User: The target is a bacterial glycosyltransferase subfamily 4-like N-terminal domain-containing protein: MKIAHLVLSNVYAGIEQHVNELILEQQKECEVILICNAEIEDKFDSSNIVIIKNFSRKSPLGLLKLFLLIKKMNLDLIHTHGSKTSSIINSIRKLINIKHVATAHGIKKKTTPFLKADNCTWY

The starting binder is a nanobody: QVQLQESGGGLVQAGGSLRLSCAVSGITNYTGDLYWYRQAPGKQRELVAIIYKKGRTDYADSAKGRFTISRDNTKNTVYLQMDNLKPEDTAVYYCNAPRFLHDYWGQGTQVTVSS

The two are predicted to dock like this:
């Protein structure tokens, strides 16, 4: 199973630290890729990271580049963190037949997450 | 280009120790994640230990307290120290350097623990 996490934060804080711990647990059972900005890349323990540069969701070229990148990964699931990242994936999801899990805030547990097949919004 | 070579396997009595080495060549300062796996005959390959780029480590339950993964950047080598070995530790041990587009695997080194 091949999972990607999309984090477009410019700072490393509580959400990003939670994502770091989630990735480390998932790496024990799955291939896990982190997609993030260069500014926070060195804060994560994993080295399986793809850096997105100068991304804009309002740019058709930027969306195309992201789509092609995701296609190359052959993912089973993409997990977006925050509303902006969820919106980006929703913009291209008809072109990428990949399961999408979205988290807004409040991922509370470090247990092996149950991956949901539907696109749920969490509070 | 990048190559992984395991060494240090062999035959040892139960309760004994071995140190496996994973030498990385084709790149001068490999600092990425490195995994040790093992595979016994007729079984699926299983994770044993991980060392991450920042030095954090994780272990499978079967390895905790007995095995230690470590890195020597001056030798471009990752080690697996295996203590208090048991017959069920008998397997081929592989090192793996996962990458987005290209996984690198060693050829494996045989570890045999006699009772």

Where does it sit?

Model: With each chain numbered sequentially, not by an antibody scheme, CDR1 and CDR2 meet the target's E41 to S47 stretch and a helical face bearing E21, L24, Q27 and K28. CDR3 reaches a hydrophobic patch around target I33, V50 and M73. All structures and binding changes here are computed rather than measured, reflecting how a structure prediction model rates each variant's interface.

User: What does K53R do in CDR2?

Model: The modelled interaction gets weaker. Binder K53 forms a salt bridge with target E41 and hydrogen bonds to the backbone of E41 and S46. The arginine variant cannot be placed reliably, so its contacts offer no explanation.

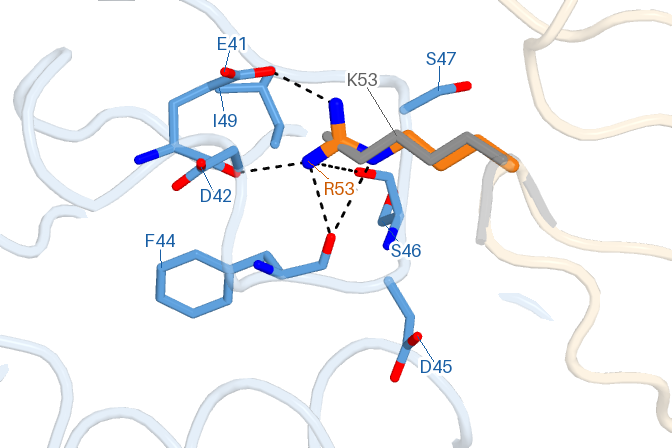
K53R beside target E41, D42 and F44 to S47, with the old side chain gray, the new one orange and target residues blue. Here and below, any dashes link polar atoms that lie close in one sampled model; a bond that most other predictions lack is treated as absent in the text.

User: And K53R/P98K, adding a CDR3 substitution?

Model: This pair strengthens the modelled interaction and becomes the working design. R53 keeps lysine's salt bridge and backbone bonds and adds one to target F44. K98 rests against target E31 and N48, where proline had no steady contact. Since K53R alone loses ground, P98K appears to help, at least alongside arginine.

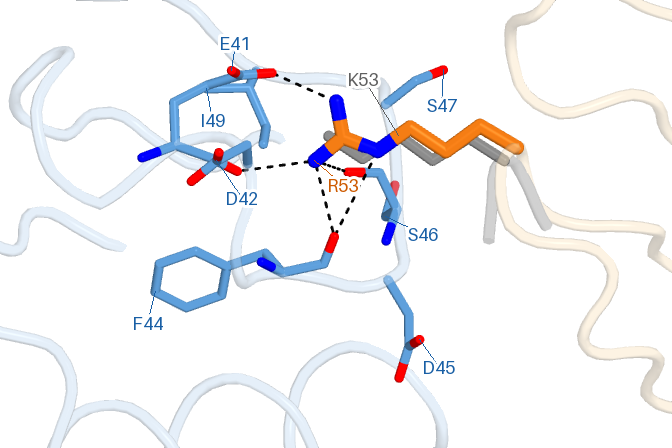
K53R near target E41, F44, S46 and S47.

User: What about L101N in CDR3?

Model: Predicted binding weakens, so leucine stays. Asparagine hydrogen bonds to target K2 and the K72 backbone and still touches M73, but gives up leucine's packing on V50, which binder F100 now contacts. The polar bonds may not repay that rearrangement.

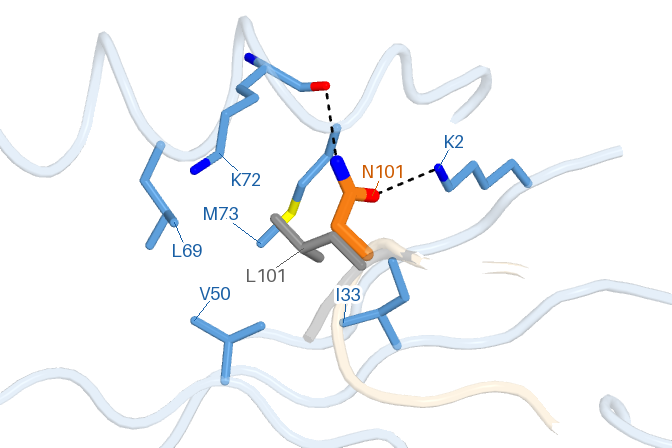
L101N among target K2, V50, K72 and M73.

User: How does the neighbouring F100E fare?

Model: The modelled interaction gets stronger, and E100 is carried forward. Although F100 lay on the target's hydrophobic patch at the start, it has no steady contact by this stage, and neither does glutamate. The contacts don't explain the gain.

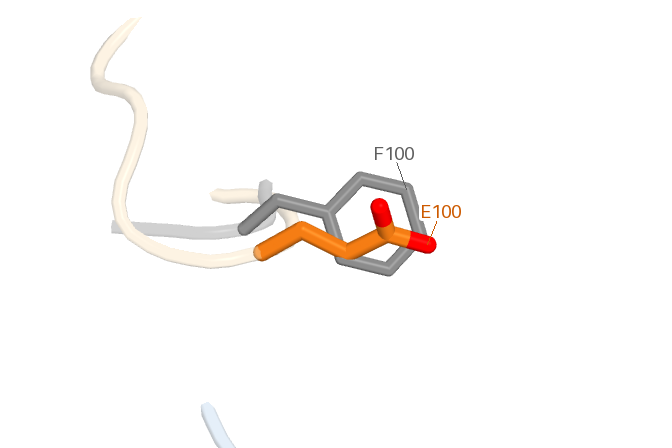
F100E, with no target residue near enough to draw.

User: What happens with K54R/K98V, in CDR2 and CDR3?

Model: The modelled interaction becomes far weaker. K54 hydrogen bonds to the backbone of target D42 and F44, whereas arginine keeps only the D42 bond and forms a salt bridge with D45. The short V98 loses target E31 and only grazes S47 and N48. This variant alone cannot divide the blame.

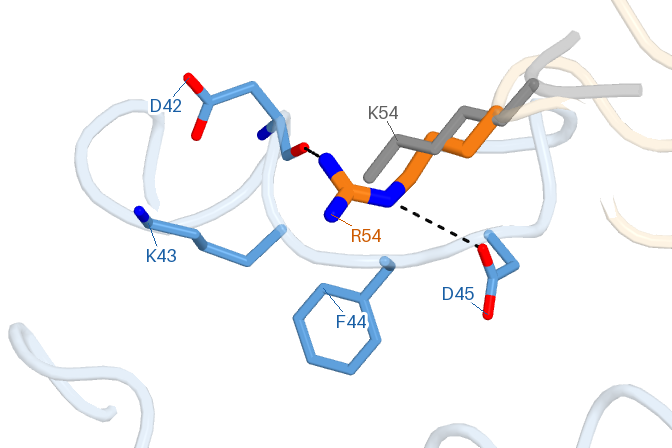
K54R beside target D42, K43, F44 and D45.

User: And L101N now, with E100 in place?

Model: This time the modelled interaction strengthens, and N101 joins the working design. It trades leucine's packing on target V50 and K72 for a hydrogen bond to K2, while keeping M73. The same substitution lost ground next to F100, so its value evidently depends on its neighbour.

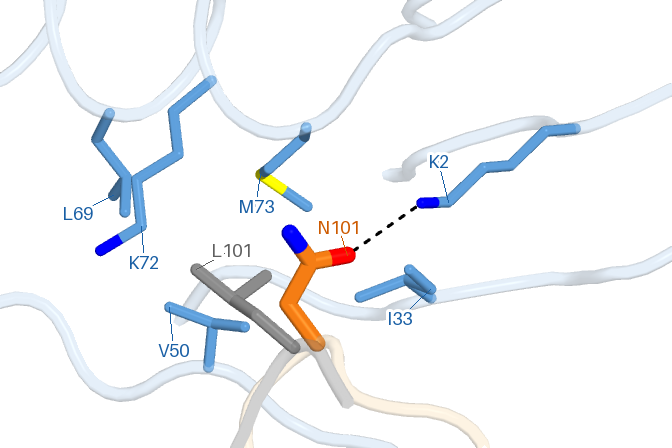
L101N with target K2, I33, V50, K72 and M73.

User: What does N101E do there?

Model: It makes the modelled interaction much weaker. Glutamate gains a salt bridge with target K72 and touches V50, but loses the K2 hydrogen bond and M73 contact. A neutral amide may suit the edge of this hydrophobic patch better than a second acid beside binder E100.

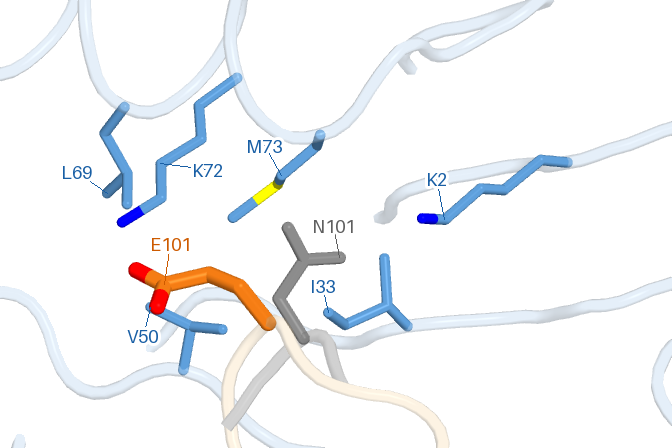
N101E near target K2, V50, K72 and M73.

User: How about K54R by itself?

Model: Predicted binding falls sharply. Arginine again loses the bond to the target's F44 backbone, and new salt bridges, from R54 to target D45 and from binder R56 to E21 and D45, do not compensate. Lysine's compact charged tip probably fits these backbone carbonyls better.

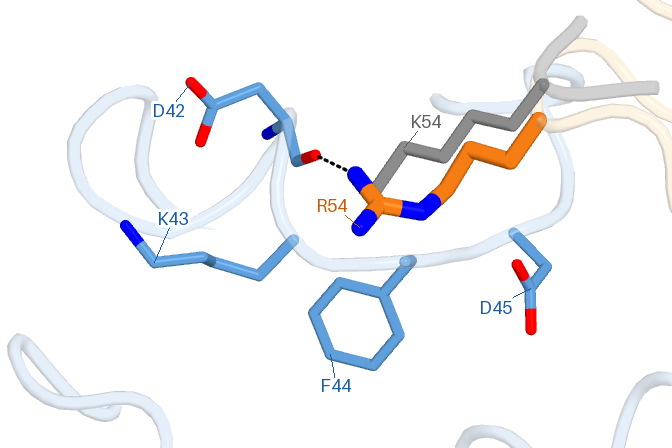
K54R against target D42 to D45.

User: What comes of T31K in CDR1?

Model: The modelled interaction is about the same, and T31 stays. Neither side chain holds a contact with the target, so the added charge has no apparent partner.

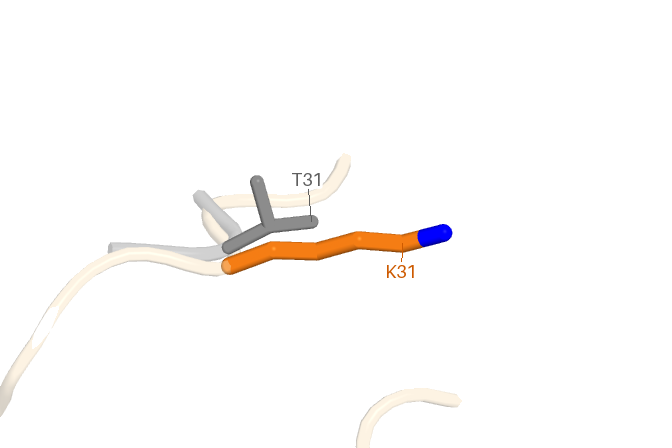
T31K, with no target residue within drawing range.

User: And I50L/R53M in CDR2?

Model: A far weaker modelled interaction results, with no dependable placement of the binder. In the working design, I50 lies against target Q27, while R53 bonds to E41, F44 and S46. Methionine cannot supply those polar bonds, a plausible cause, though I50L may contribute.

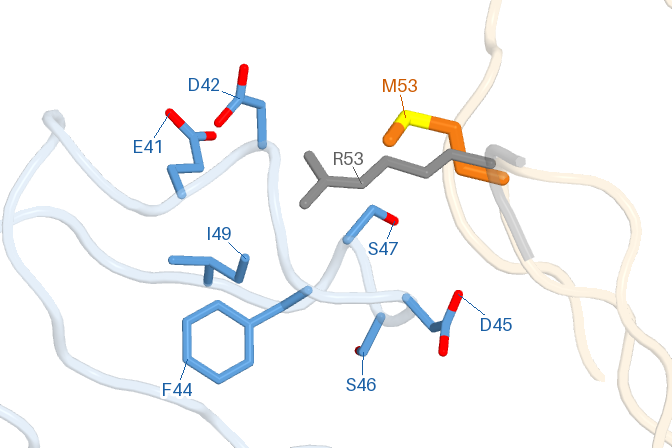
R53M beside target E41, F44, S46 and S47.

User: What if R53K restores the original lysine?

Model: The modelled interaction weakens greatly. Lysine reaches the same three target backbone positions but here lacks the E41 salt bridge, and binder I50 and Y52 stop packing against target Q27. Arginine seems to serve both backbone and acid in this setting, although it did not help the starting design.

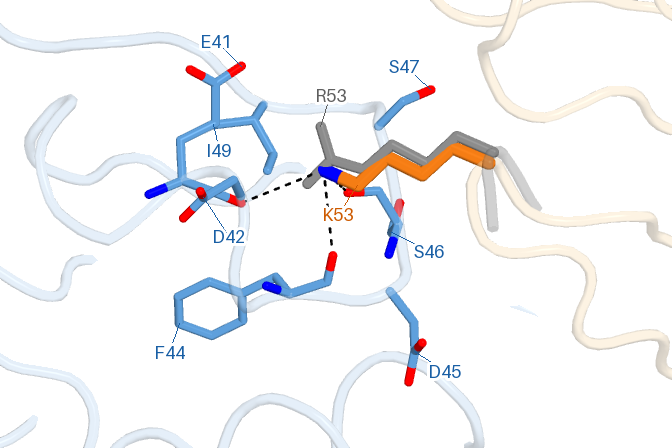
R53K with target E41 and F44 to S47.

User: How does Y35N in CDR1 do?

Model: It weakens predicted binding. Y35 only brushes target Q27, S46 and N48, and the smaller asparagine makes no steady contact. Binder Y52 also loses its packing on Q27, so the ring at 35 may support nearby interface residues.

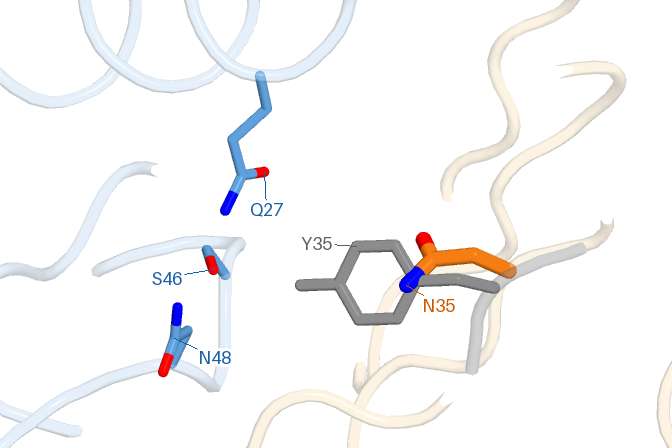
Y35N near target Q27, S46 and N48.

User: And the longer Y35R?

Model: Again the modelled interaction is weaker. Arginine just skims target Q27, and binder K54 shifts a backbone bond from target F44 to K43. Length alone apparently cannot replace the aromatic ring.

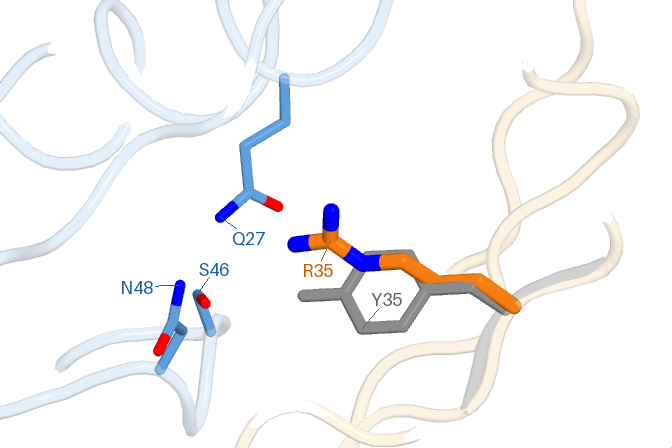
Y35R near target Q27, S46 and N48.

User: What about G32L/Y52K, across CDR1 and CDR2?

Model: Predicted binding is much weaker, and the variant has no reliable pose. Y52 lies against target L24, Q27, D45 and S46 and hydrogen bonds to Q27, a broad fit that lysine is unlikely to copy. G32 sits close to target S47, where leucine might crowd the loop. Either substitution could be responsible.

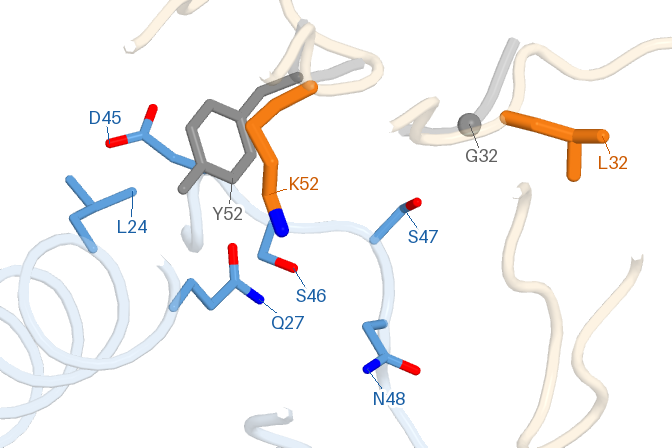
G32L/Y52K laid onto the earlier design's pose, with target L24, Q27 and D45 to N48.

User: What does K54L do?

Model: It leaves the modelled interaction far weaker. Leucine touches target D45 but has no side-chain donor for the D42 and F44 backbone. Taken with K54R, this suggests the position needs both hydrogen bonding and lysine's shape.

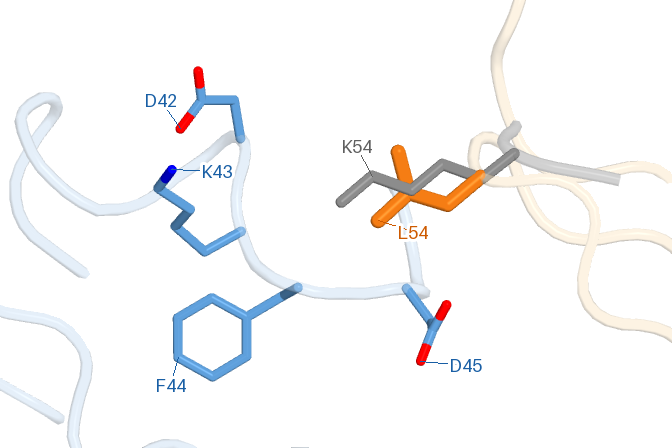
K54L beside target D42 to D45.

User: And Y52R/D58T, both in CDR2?

Model: The modelled interaction drops steeply, and the binder's position becomes uncertain. The variant replaces both the ring lying across target L24 and Q27 and the aspartate touching K28. Both variants lacking Y52 fare badly, which points toward tyrosine, but neither isolates it.

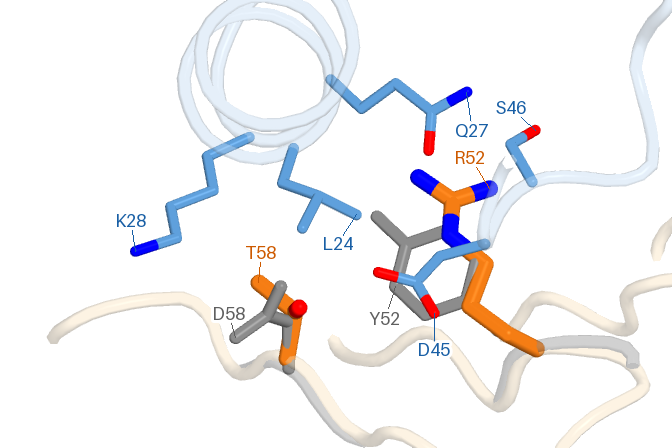
Y52R/D58T laid onto the earlier design's pose, with target L24, Q27, K28, D45 and S46.

User: What about reversing a charge with D58K?

Model: The modelled interaction grows stronger, and K58 enters the working design. Aspartate touched only target K28. Lysine keeps that contact, lies along L24 and forms a salt bridge with E25, while binder R56 gains one with target E21. A long, positive side chain seems well matched to a helix presenting a leucine beside acids.

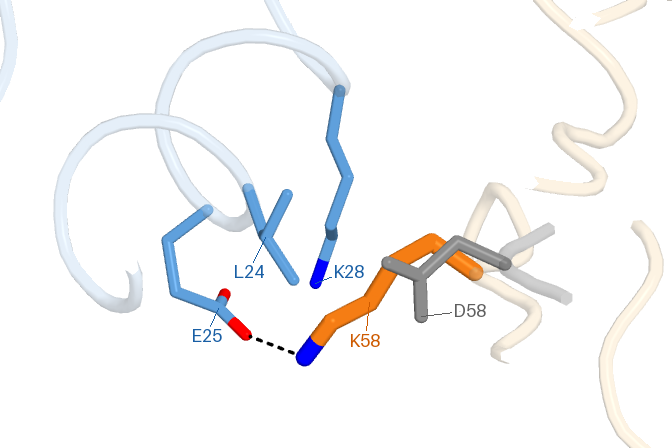
D58K against target L24, E25 and K28.

User: Does H102V in CDR3 matter?

Model: Predicted binding is essentially unchanged, so H102 remains. Neither histidine nor valine engages the target steadily, which fits that indifference.

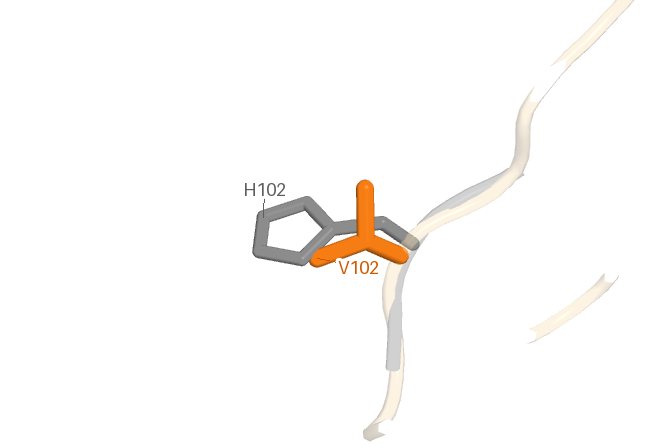
H102V, with no target residue close enough to show.

User: And R56Y in CDR2?

Model: The modelled interaction gets far weaker. R56 forms salt bridges with target E21 and D45 and leans on L24, while tyrosine keeps only packing against D45. Binder K54 picks up a D45 salt bridge, but that apparently cannot replace a charge spanning helix and loop.

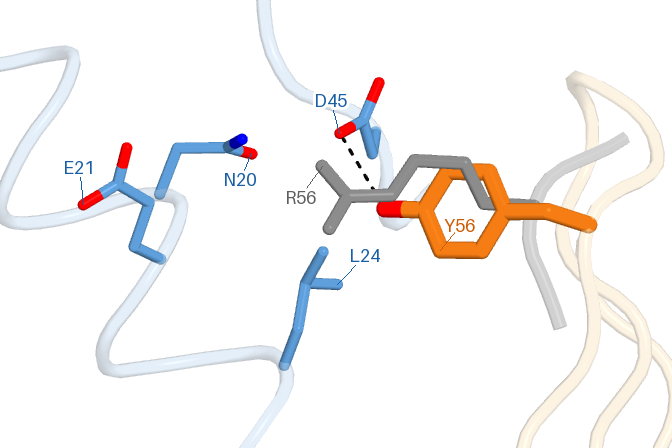
R56Y among target N20, E21, L24 and D45.

User: Which design comes out best overall?

Model: The one carrying K53R/D58K/P98K/F100E/L101N, with a confidently predicted interface and a far stronger modelled interaction than the start.

Its sequence is: QVQLQESGGGLVQAGGSLRLSCAVSGITNYTGDLYWYRQAPGKQRELVAIIYRKGRTKYADSAKGRFTISRDNTKNTVYLQMDNLKPEDTAVYYCNAKRENHDYWGQGTQVTVSS

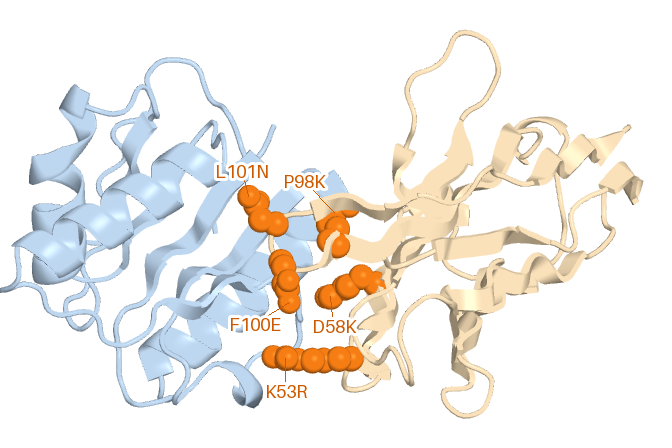
The whole final complex, with the target pale blue, the binder pale orange and side chains that differ from the start as orange spheres.

User: So what does this target want from a binder?

Model: The predictions favor a positively charged CDR2 facing the target's acids and exposed backbone, with a particular side chain at each position. Arginine at 53, in the company of K98, engages target E41 and the nearby backbone. Lysine at 54 bonds to the backbone around target D42, arginine at 56 spans E21 and D45, and lysine at 58 reaches E25.

Around those charges, they favor keeping Y52 against target L24 and Q27, with Y35 nearby. Binder D33 hydrogen bonds to target S46 and S47, though no variant tests it. In CDR3, the preference is lysine at 98 beside target E31 and, once 100 is glutamate, a neutral asparagine at 101 bonding to target K2. Binder positions 31 and 102 tolerate the substitutions tried.

The predictions argue against uncharged replacements at 54 or 56, an acid at 101, and treating lysine and arginine as interchangeable. A new salt bridge does not ensure a gain when it displaces hydrogen bonds, and a substitution that loses in one setting can be worth revisiting after a neighbour changes.